# A nanobody interface on a Phycisphaerales Ryr domain

The nanobody covered a mostly helical surface of a ryanodine receptor Ryr domain-containing protein from Phycisphaerales. One helical stretch of that surface mixed acidic and nonpolar side chains, while a second, with the loop after it, formed a largely hydrophobic patch. All structures and binding outcomes described here were computed, and none was measured in an assay.

Target sequence: MSRPRDVLPPDRLADAAEAALQAAVEFADHNNGAWVYPAALMGTPDQPDCLAPYTKWEIEQACEFLVRLGYIEKRAA

Starting nanobody: QVQLVESGGGLVQAGGSLRLSCAASGSISSKFIMGWYRQAPGKQRELVAAILSNGITLYADSVKGRFTISRDNAKNTVYLQMNSLKPGDTAVYYCNLLTLVGGELEVYWGQGTQVTVSS

Folding the sequences together gives this model.
């Protein structure tokens, strides 16, 4: 069995990146401006509905992409 | 294929205001993120503000409450209203666009506009 490269299609990556940013903003709005790394919300009670179409892996890819662009900062768990 | 043109920079005294504009030319998809970055001499480029295709906004902590990003969808133009400017806001400000072009995810940068805040 080959190991495919973990590549998110470009249109899916763009959608996931917007959802991740929206999730961070919505979280901050409901939590007194508190920052959260969006992938950390996946599978938690605080997960915003905008993340529902995505797997944790997809949101992790989106977050890493956003970090490379400087939109968000990666934080240690 | 997409070009970004920034305008509105200049010299302003501390406490003053400026409004930056960034117009995108060419075809862009309905899914896109526009933002503003800035770079001071000898420092890394940093995100200032971004606006999602659905209108949701994001701000760096250093500018929250002072800067406002907005968008005119009819003109494919994003604006950065900068109020209560401080000398630490001095930098070249760059417009950024993330969008799909021909099914490929593309990142575009403008050439930059200088903002100088004197004390």
């Amino acid at each position: 069995m080959s190991r495919p490269r973990d590549v998110l299609p470009p249109d899916r990556l763009a959608d996931a990146a917007e959802a991740a940013l929206q999730a961070a903003v919505e979280f901050a709005d409901h939590n007194n401006g508190a920052w959260v790394y969006p992938a950390a919300l996946m599978g938690t009670p605080d997960q915003p509905d905008c993340l529902a179409p995505y797997t944790k892996w997809e949101i992790e890819q989106a977050c890493e992409f956003l970090v490379r662009l400087g939109y968000i900062e990666k934080r240690a768990a | 294929q997409v070009q970004l043109v920034e305008s509105g920079g200049g010299l302003v005294q501390a406490g003053g205001s400026l409004r930056l504009s960034c117009a995108a030319s060419g075809s862009i998809s309905s899914k896109f993120i526009m933002g503003w970055y800035r770079q001071a001499p000898g420092k890394q480029r940093e995100l200032v503000a971004a606006i999602l295709s659905n209108g949701i906004t994001l701000y760096a902590d250093s500018v929250k409450g002072r800067f406002t990003i907005s968008r005119d969808n009819a003109k494919n133009t994003v604006y950065l209203q900068m109020n209560s400017l401080k000398p630490g806001d001095t930098a070249v400000y760059y417009c950024n666009l993330l969008t799909l072009v021909g099914g490929e995810l593309e990142v575009y940068w403008g050439q930059g506009t200088q903002v100088t805040v004197s004390s």

Residues were numbered sequentially along each chain, without an antibody numbering scheme. Every swap was made in the nanobody, and each mutant was compared with its parent, the best design up to that point.

## The loops around the target's acidic helix

N54Y/L100R, in CDR2 and CDR3, gave a large predicted loss. In the parent, N54 hydrogen-bonded to target Q22, and L100 rested against target P10 and D11. The mutant could not be placed reliably on the target, so its contacts were unknown. Arginine might seem suited to an acidic neighborhood, but both swaps put larger side chains at existing contacts, and either could have disturbed the fit.

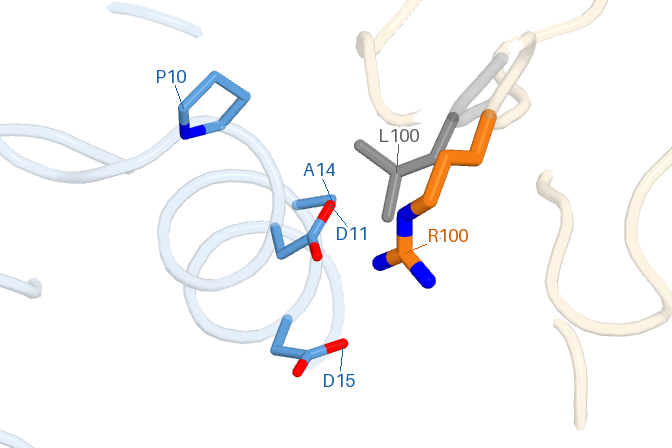
L100R is shown near target P10, D11, A14 and D15, with the old side chain gray, the new one orange and target residues blue. Each close-up shows one of several predicted models, with close polar atoms joined by dashes; the text goes by what most predictions agree on, which may be fewer bonds.

F32G/M34S, both in CDR1, was predicted to be beneficial and became the parent. Position 32 only grazed target E18 before and after, and position 34 had no persistent target contact in either form. The contacts therefore did not explain the gain. Removing two bulky side chains may have let the loop settle differently.

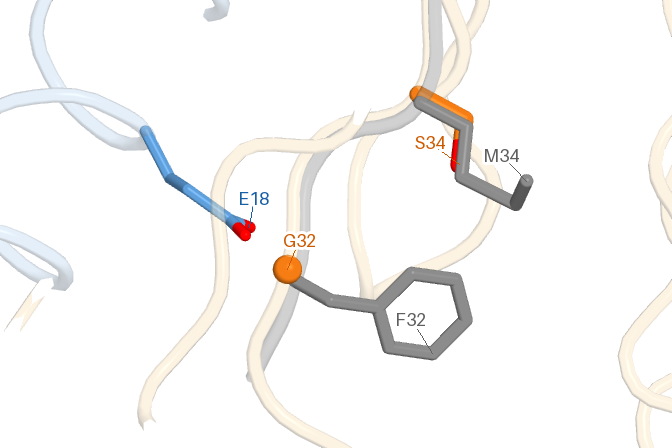
F32G and M34S are shown with target E18.

## CDR2 and the neighboring hydrophobic contacts

L52T, in CDR2, was predicted to be neutral and was not kept. Leucine had lain against target E18, L21 and Q22, whereas the shorter threonine reached only E18 and L21. Nearby, the backbone of binder G32 gained a hydrogen bond to target E18, and binder I33 gained packing with target A17 and a backbone hydrogen bond to target Y71. Closer engagement of CDR1 plausibly offset the reduced packing in CDR2.

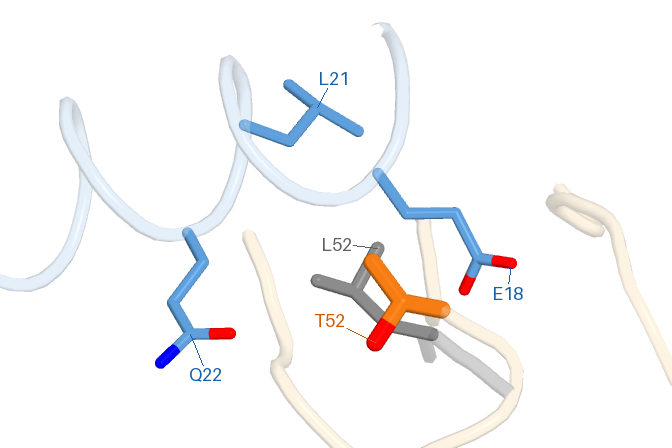
L52T is shown beside target E18, L21 and Q22.

With L52I/L98E/L105N, spanning CDR2 and CDR3, computed binding went down sharply. The parent's L52 met target E18, L21 and Q22, its L98 covered target F65 and L69, and its L105 also lay by F65. No dependable complex emerged for the mutant. Burying a glutamate against nonpolar side chains would be costly, which made L98E a reasonable suspect, although the swaps were not separated.

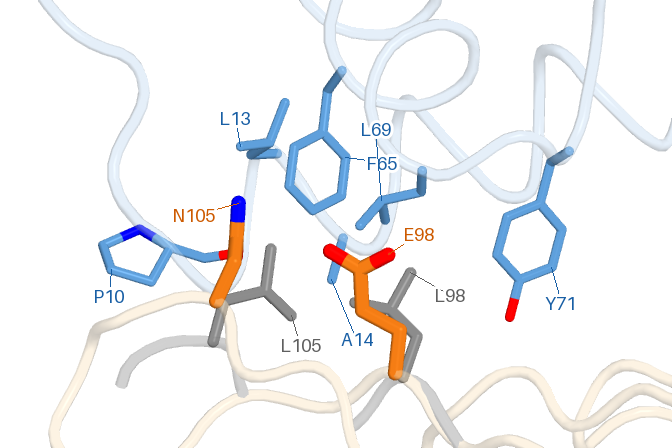
L105N and L98E are shown near target L13, F65 and L69, with the mutant laid onto the parent's pose.

L52T/N54H/L58K, all in CDR2, produced a predicted gain, and all three swaps were carried forward. T52 retained packing only with target E18, and H54 gave up the hydrogen bond to target Q22 for a glancing contact with E18. Where L58 had merely brushed target V25, K58 hydrogen-bonded to the backbone of target Y71.

The CDR1 contacts seen with L52T reappeared. Since that swap alone had been neutral, the gain apparently required one or both of its partners. Lysine's long reach and terminal amine, well suited to a backbone carbonyl, offered one explanation.

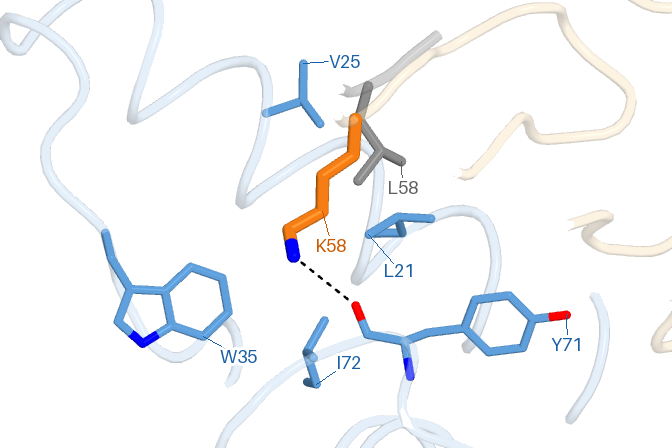
L58K is shown among target L21, V25, W35, Y71 and I72.

## CDR3 and the patch around target F65, L69 and Y71

L105F, in CDR3, was predicted to be deleterious. Leucine had fitted against target L13, A14 and F65, between the two helical stretches. Phenylalanine kept L13 and F65 but lost A14, suggesting that a rigid ring matched this space less well despite being hydrophobic.

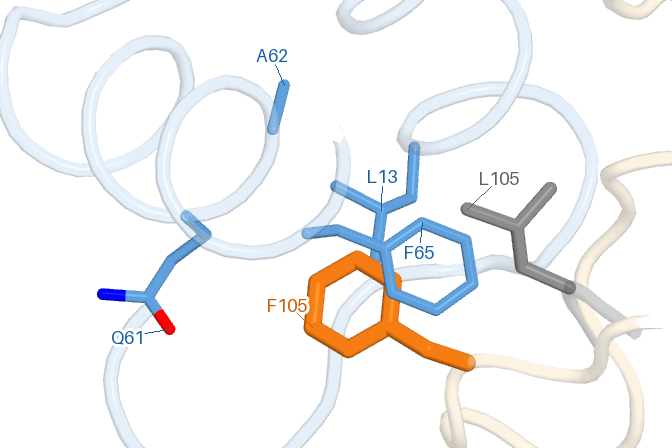
L105F is shown with target L13, Q61, A62 and F65, with the parent laid onto the mutant's pose.

The CDR3 mutant L98N/G103S/L105V lowered computed binding. N98 still met target F65 and L69, but presented a polar amide where leucine had offered hydrocarbon. V105 touched target P10 and F65 and no longer reached L13 or A14, while position 103 stayed at the fringe of target P10. A poorer chemical match at 98 or the altered packing at 105 could have caused the loss.

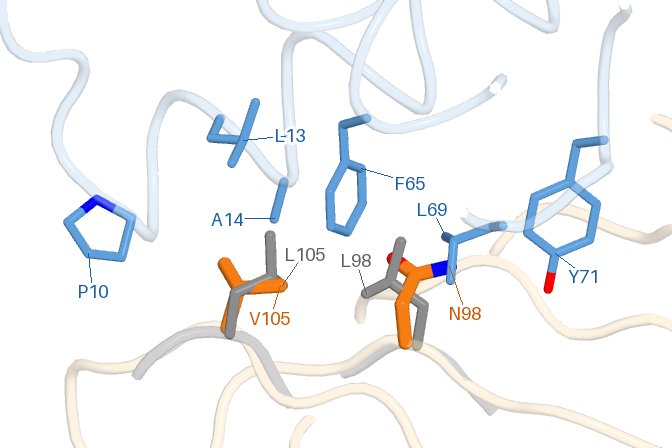
L105V and L98N are shown with target P10, L13, A14, F65 and L69.

V107F, further along CDR3, raised computed binding and joined the parent. Both side chains lay against target L69, but the ring probably covered this nonpolar residue more fully. Contacts also appeared elsewhere: framework Y37 hydrogen-bonded to the backbone of target G70, binder T52 reached target L21, and binder L105 reached target P10. The whole nanobody may thus have seated more closely.

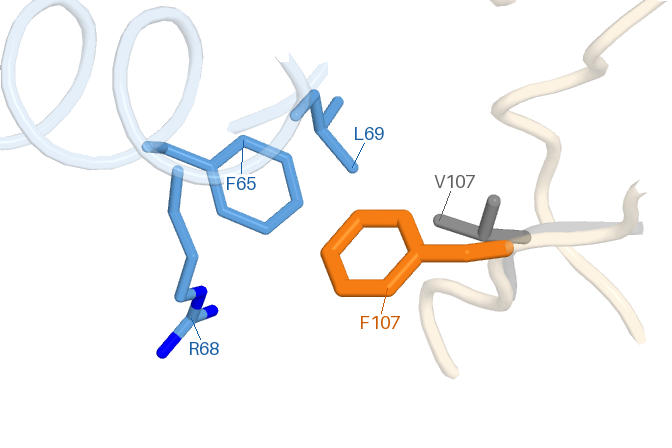
V107F is shown next to target F65, R68 and L69.

I33M/G35N/F107Y, in CDR1 and CDR3, was predicted to be strongly deleterious. The parent's I33 nestled among target A17, E18, L21 and Y71, and its backbone hydrogen-bonded to Y71. Binder G35 skimmed the same tyrosine, and F107 covered target L69. The mutant had no trustworthy binding geometry. Longer side chains at 33 and 35 might have crowded target Y71, though the added hydroxyl at 107 could also have contributed.

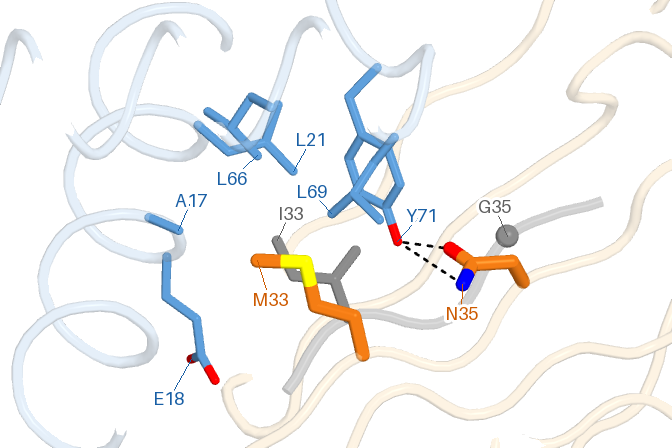
I33M and G35N are shown with target A17, E18, L21 and Y71.

A large predicted loss followed L97Y/E104Y/F107L in CDR3. Y97 made marginal contact with target Y71 where leucine had made no steady one, and position 104 remained barely in reach of target P10. L107 kept target L69 and added Y71. Elsewhere, binder K31, K58 and N96 gained packing with target A14, V25 and Y71, respectively, while the T52 and L105 contacts that had arrived with F107 disappeared. These mixed changes did not account for the size of the loss.

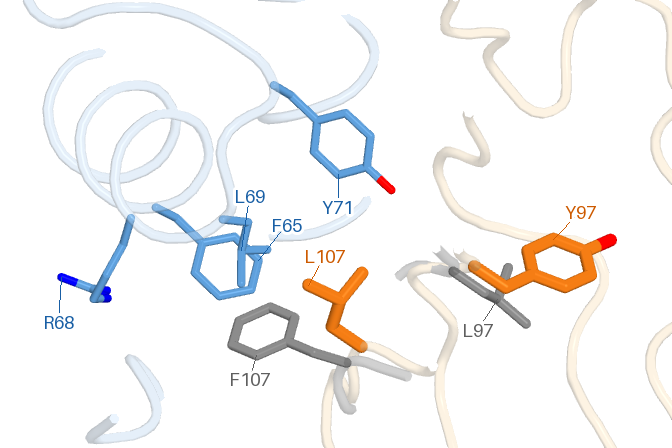
F107L and L97Y are shown with target F65, R68, L69 and Y71.

L105F, now made in the parent carrying F107, sent computed binding steeply down. The ring touched the same target residues as leucine had, namely P10, L13, A14 and F65, so no missing contact explained the result. Its cost in two different parents suggested that the ring fitted this site only with some strain.

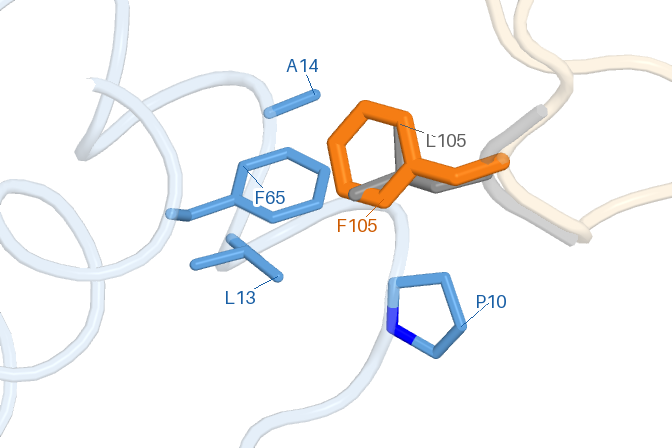
L105F is shown against target P10, L13, A14 and F65.

## Contacts along the helix from target P10 to L21

I33V, in CDR1, brought a predicted loss. Valine preserved the packing with target L21 and Y71 and the backbone hydrogen bond to Y71, but fell short of A17 and E18. Binder Y37 gained contact with target Y71, and L105 lost target P10. Isoleucine's extra carbon appeared to help span the space between the target's helix and its loop.

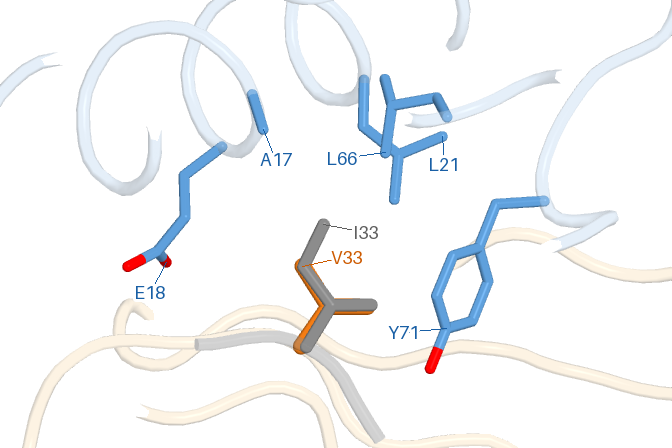
I33V is shown among target A17, E18, L21, L66 and Y71.

Computed binding went down with S53Y in CDR2. Serine had hydrogen-bonded to target E18 through both its backbone and its hydroxyl, whereas tyrosine made no lasting target contact. Binder T52 and H54 picked up a hydrogen bond and packing, respectively, with that glutamate. However, binder G32 lost its bond to it, and I33 lost target A17 and E18. A small hydroxyl side chain probably let CDR1 and CDR2 close around the carboxylate together.

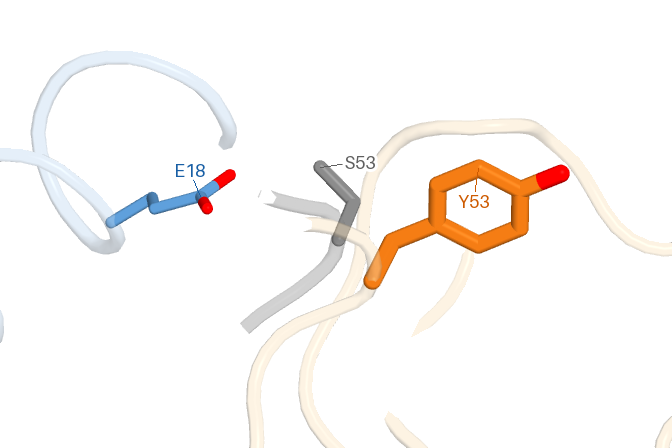
S53Y is shown beside target E18.

L100T, in CDR3, was predicted to be deleterious. Threonine maintained the packing with target P10 and D11 and added a hydrogen bond to D11. Binder K58 gained target V25, but T52 lost target L21 and L105 lost target P10. A surface hydrogen bond competes with water, and this one may have repaid too little of the leucine's nonpolar coverage.

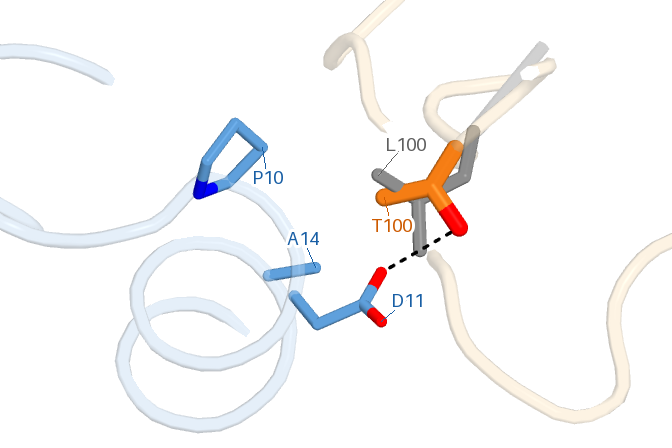
L100T is shown with target P10, D11 and A14.

Pairing the CDR1 and CDR3 swaps I33V/L105F gave a large predicted loss. In the parent, I33 bridged target A17, E18 and L21 to Y71, and L105 bridged target P10, L13 and A14 to F65. The mutant's placement was too uncertain to assign contacts. Each swap had been unfavorable alone, and there was no sign that shrinking one side chain made room for enlarging the other.

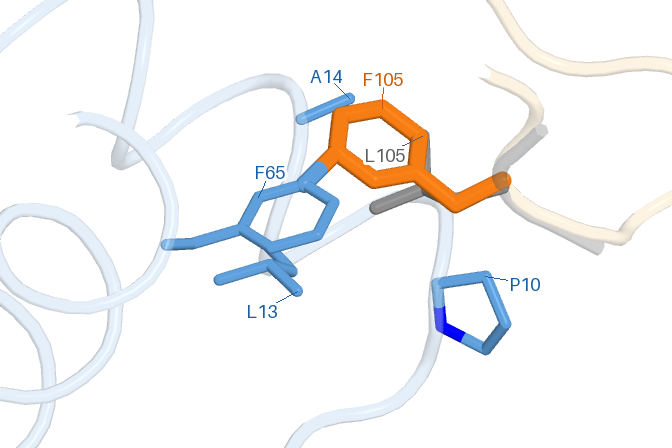
The L105F swap of this pair is shown near target P10, L13, A14 and F65.

I33V/G102N, also in CDR1 and CDR3, was predicted to be strongly deleterious. V33 again held target L21 and Y71 while losing A17 and E18, and binder L105 again lost target P10. Position 102 had no stable target contact with either residue. Because the loss exceeded that of I33V alone, G102N seemed to add a cost, perhaps by restricting a loop shape that glycine allowed.

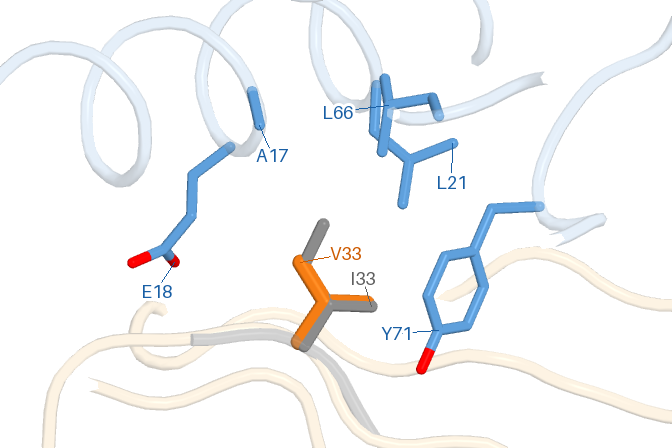
The I33V swap of this pair is shown with target A17, E18, L21 and Y71.

With K31Q/G32K/L105N, in CDR1 and CDR3, computed binding went up, and the swaps were retained. Q31 gave up the packing and salt bridge that lysine had made with target D15. K32 instead formed salt bridges with both target D11 and D15 and lay along A14 and E18, in place of glycine's backbone hydrogen bond to E18. N105 lost target L13 and A14, kept P10 and F65, and hydrogen-bonded to the P10 backbone. Binder T52 lost target L21.

Moving the positive charge by one position plausibly matched the acidic helix better, and the asparagine's hydrogen bond may have compensated for reduced packing, but neither effect was isolated. L105N had also been part of the strongly deleterious mutant containing L98E, which illustrated how little a combined loss says about any one swap.

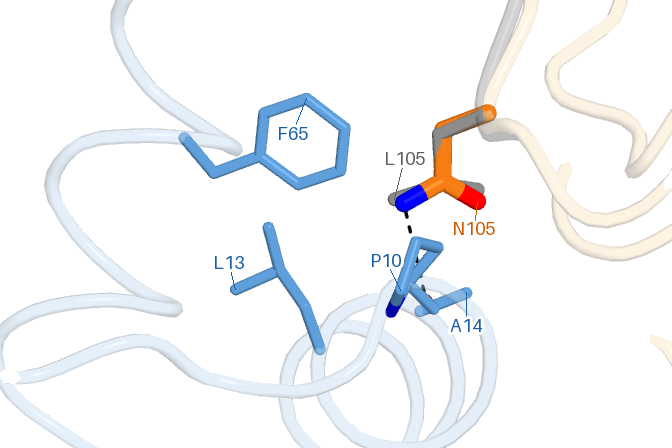
L105N is shown with target P10, L13, A14 and F65.

## The interface as a whole

That last mutant was the best design overall, with a confidently modelled interface and a large predicted gain over the start. It differed from the starting nanobody by K31Q/F32K/M34S/L52T/N54H/L58K/L105N/V107F.

Final nanobody: QVQLVESGGGLVQAGGSLRLSCAASGSISSQKISGWYRQAPGKQRELVAAITSHGITKYADSVKGRFTISRDNAKNTVYLQMNSLKPGDTAVYYCNLLTLVGGENEFYWGQGTQVTVSS

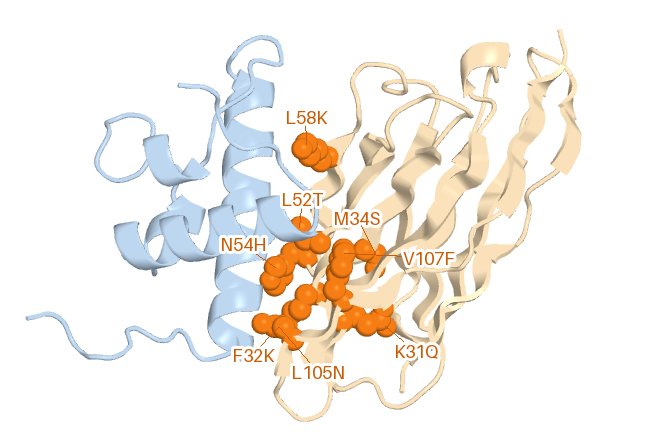
The whole final complex is shown with the target pale blue, the nanobody pale orange and the side chains that differ from the start as orange spheres.

Along the acidic helix, the predictions favored a CDR1 lysine within reach of target D11 and D15, supplied here by position 32, and a small hydrogen-bonding serine at 53 facing target E18. They preferred isoleucine to valine at 33, between that helix and target Y71, and leucine to threonine at 100, over target P10 and D11. Binder I56 covered target Q22 and V25 but was never varied.

On the hydrophobic side, the favored design placed leucine at 98 against target F65 and L69, phenylalanine at 107 against L69 and Y71, and lysine at 58 at the Y71 backbone. Binder Y37, L47, A50 and N96 also held the target's L69 to Y71 segment, although no alternatives were tried. Position 105 accommodated leucine or, alongside the CDR1 swaps, asparagine.

The predictions argued most directly against phenylalanine at 105, tyrosine at 53 and the smaller side chains tried at 33 and 100. On the weaker evidence of combined swaps, they also disfavored polar or charged residues at 98, added bulk at 35 and replacement of the glycine at 102.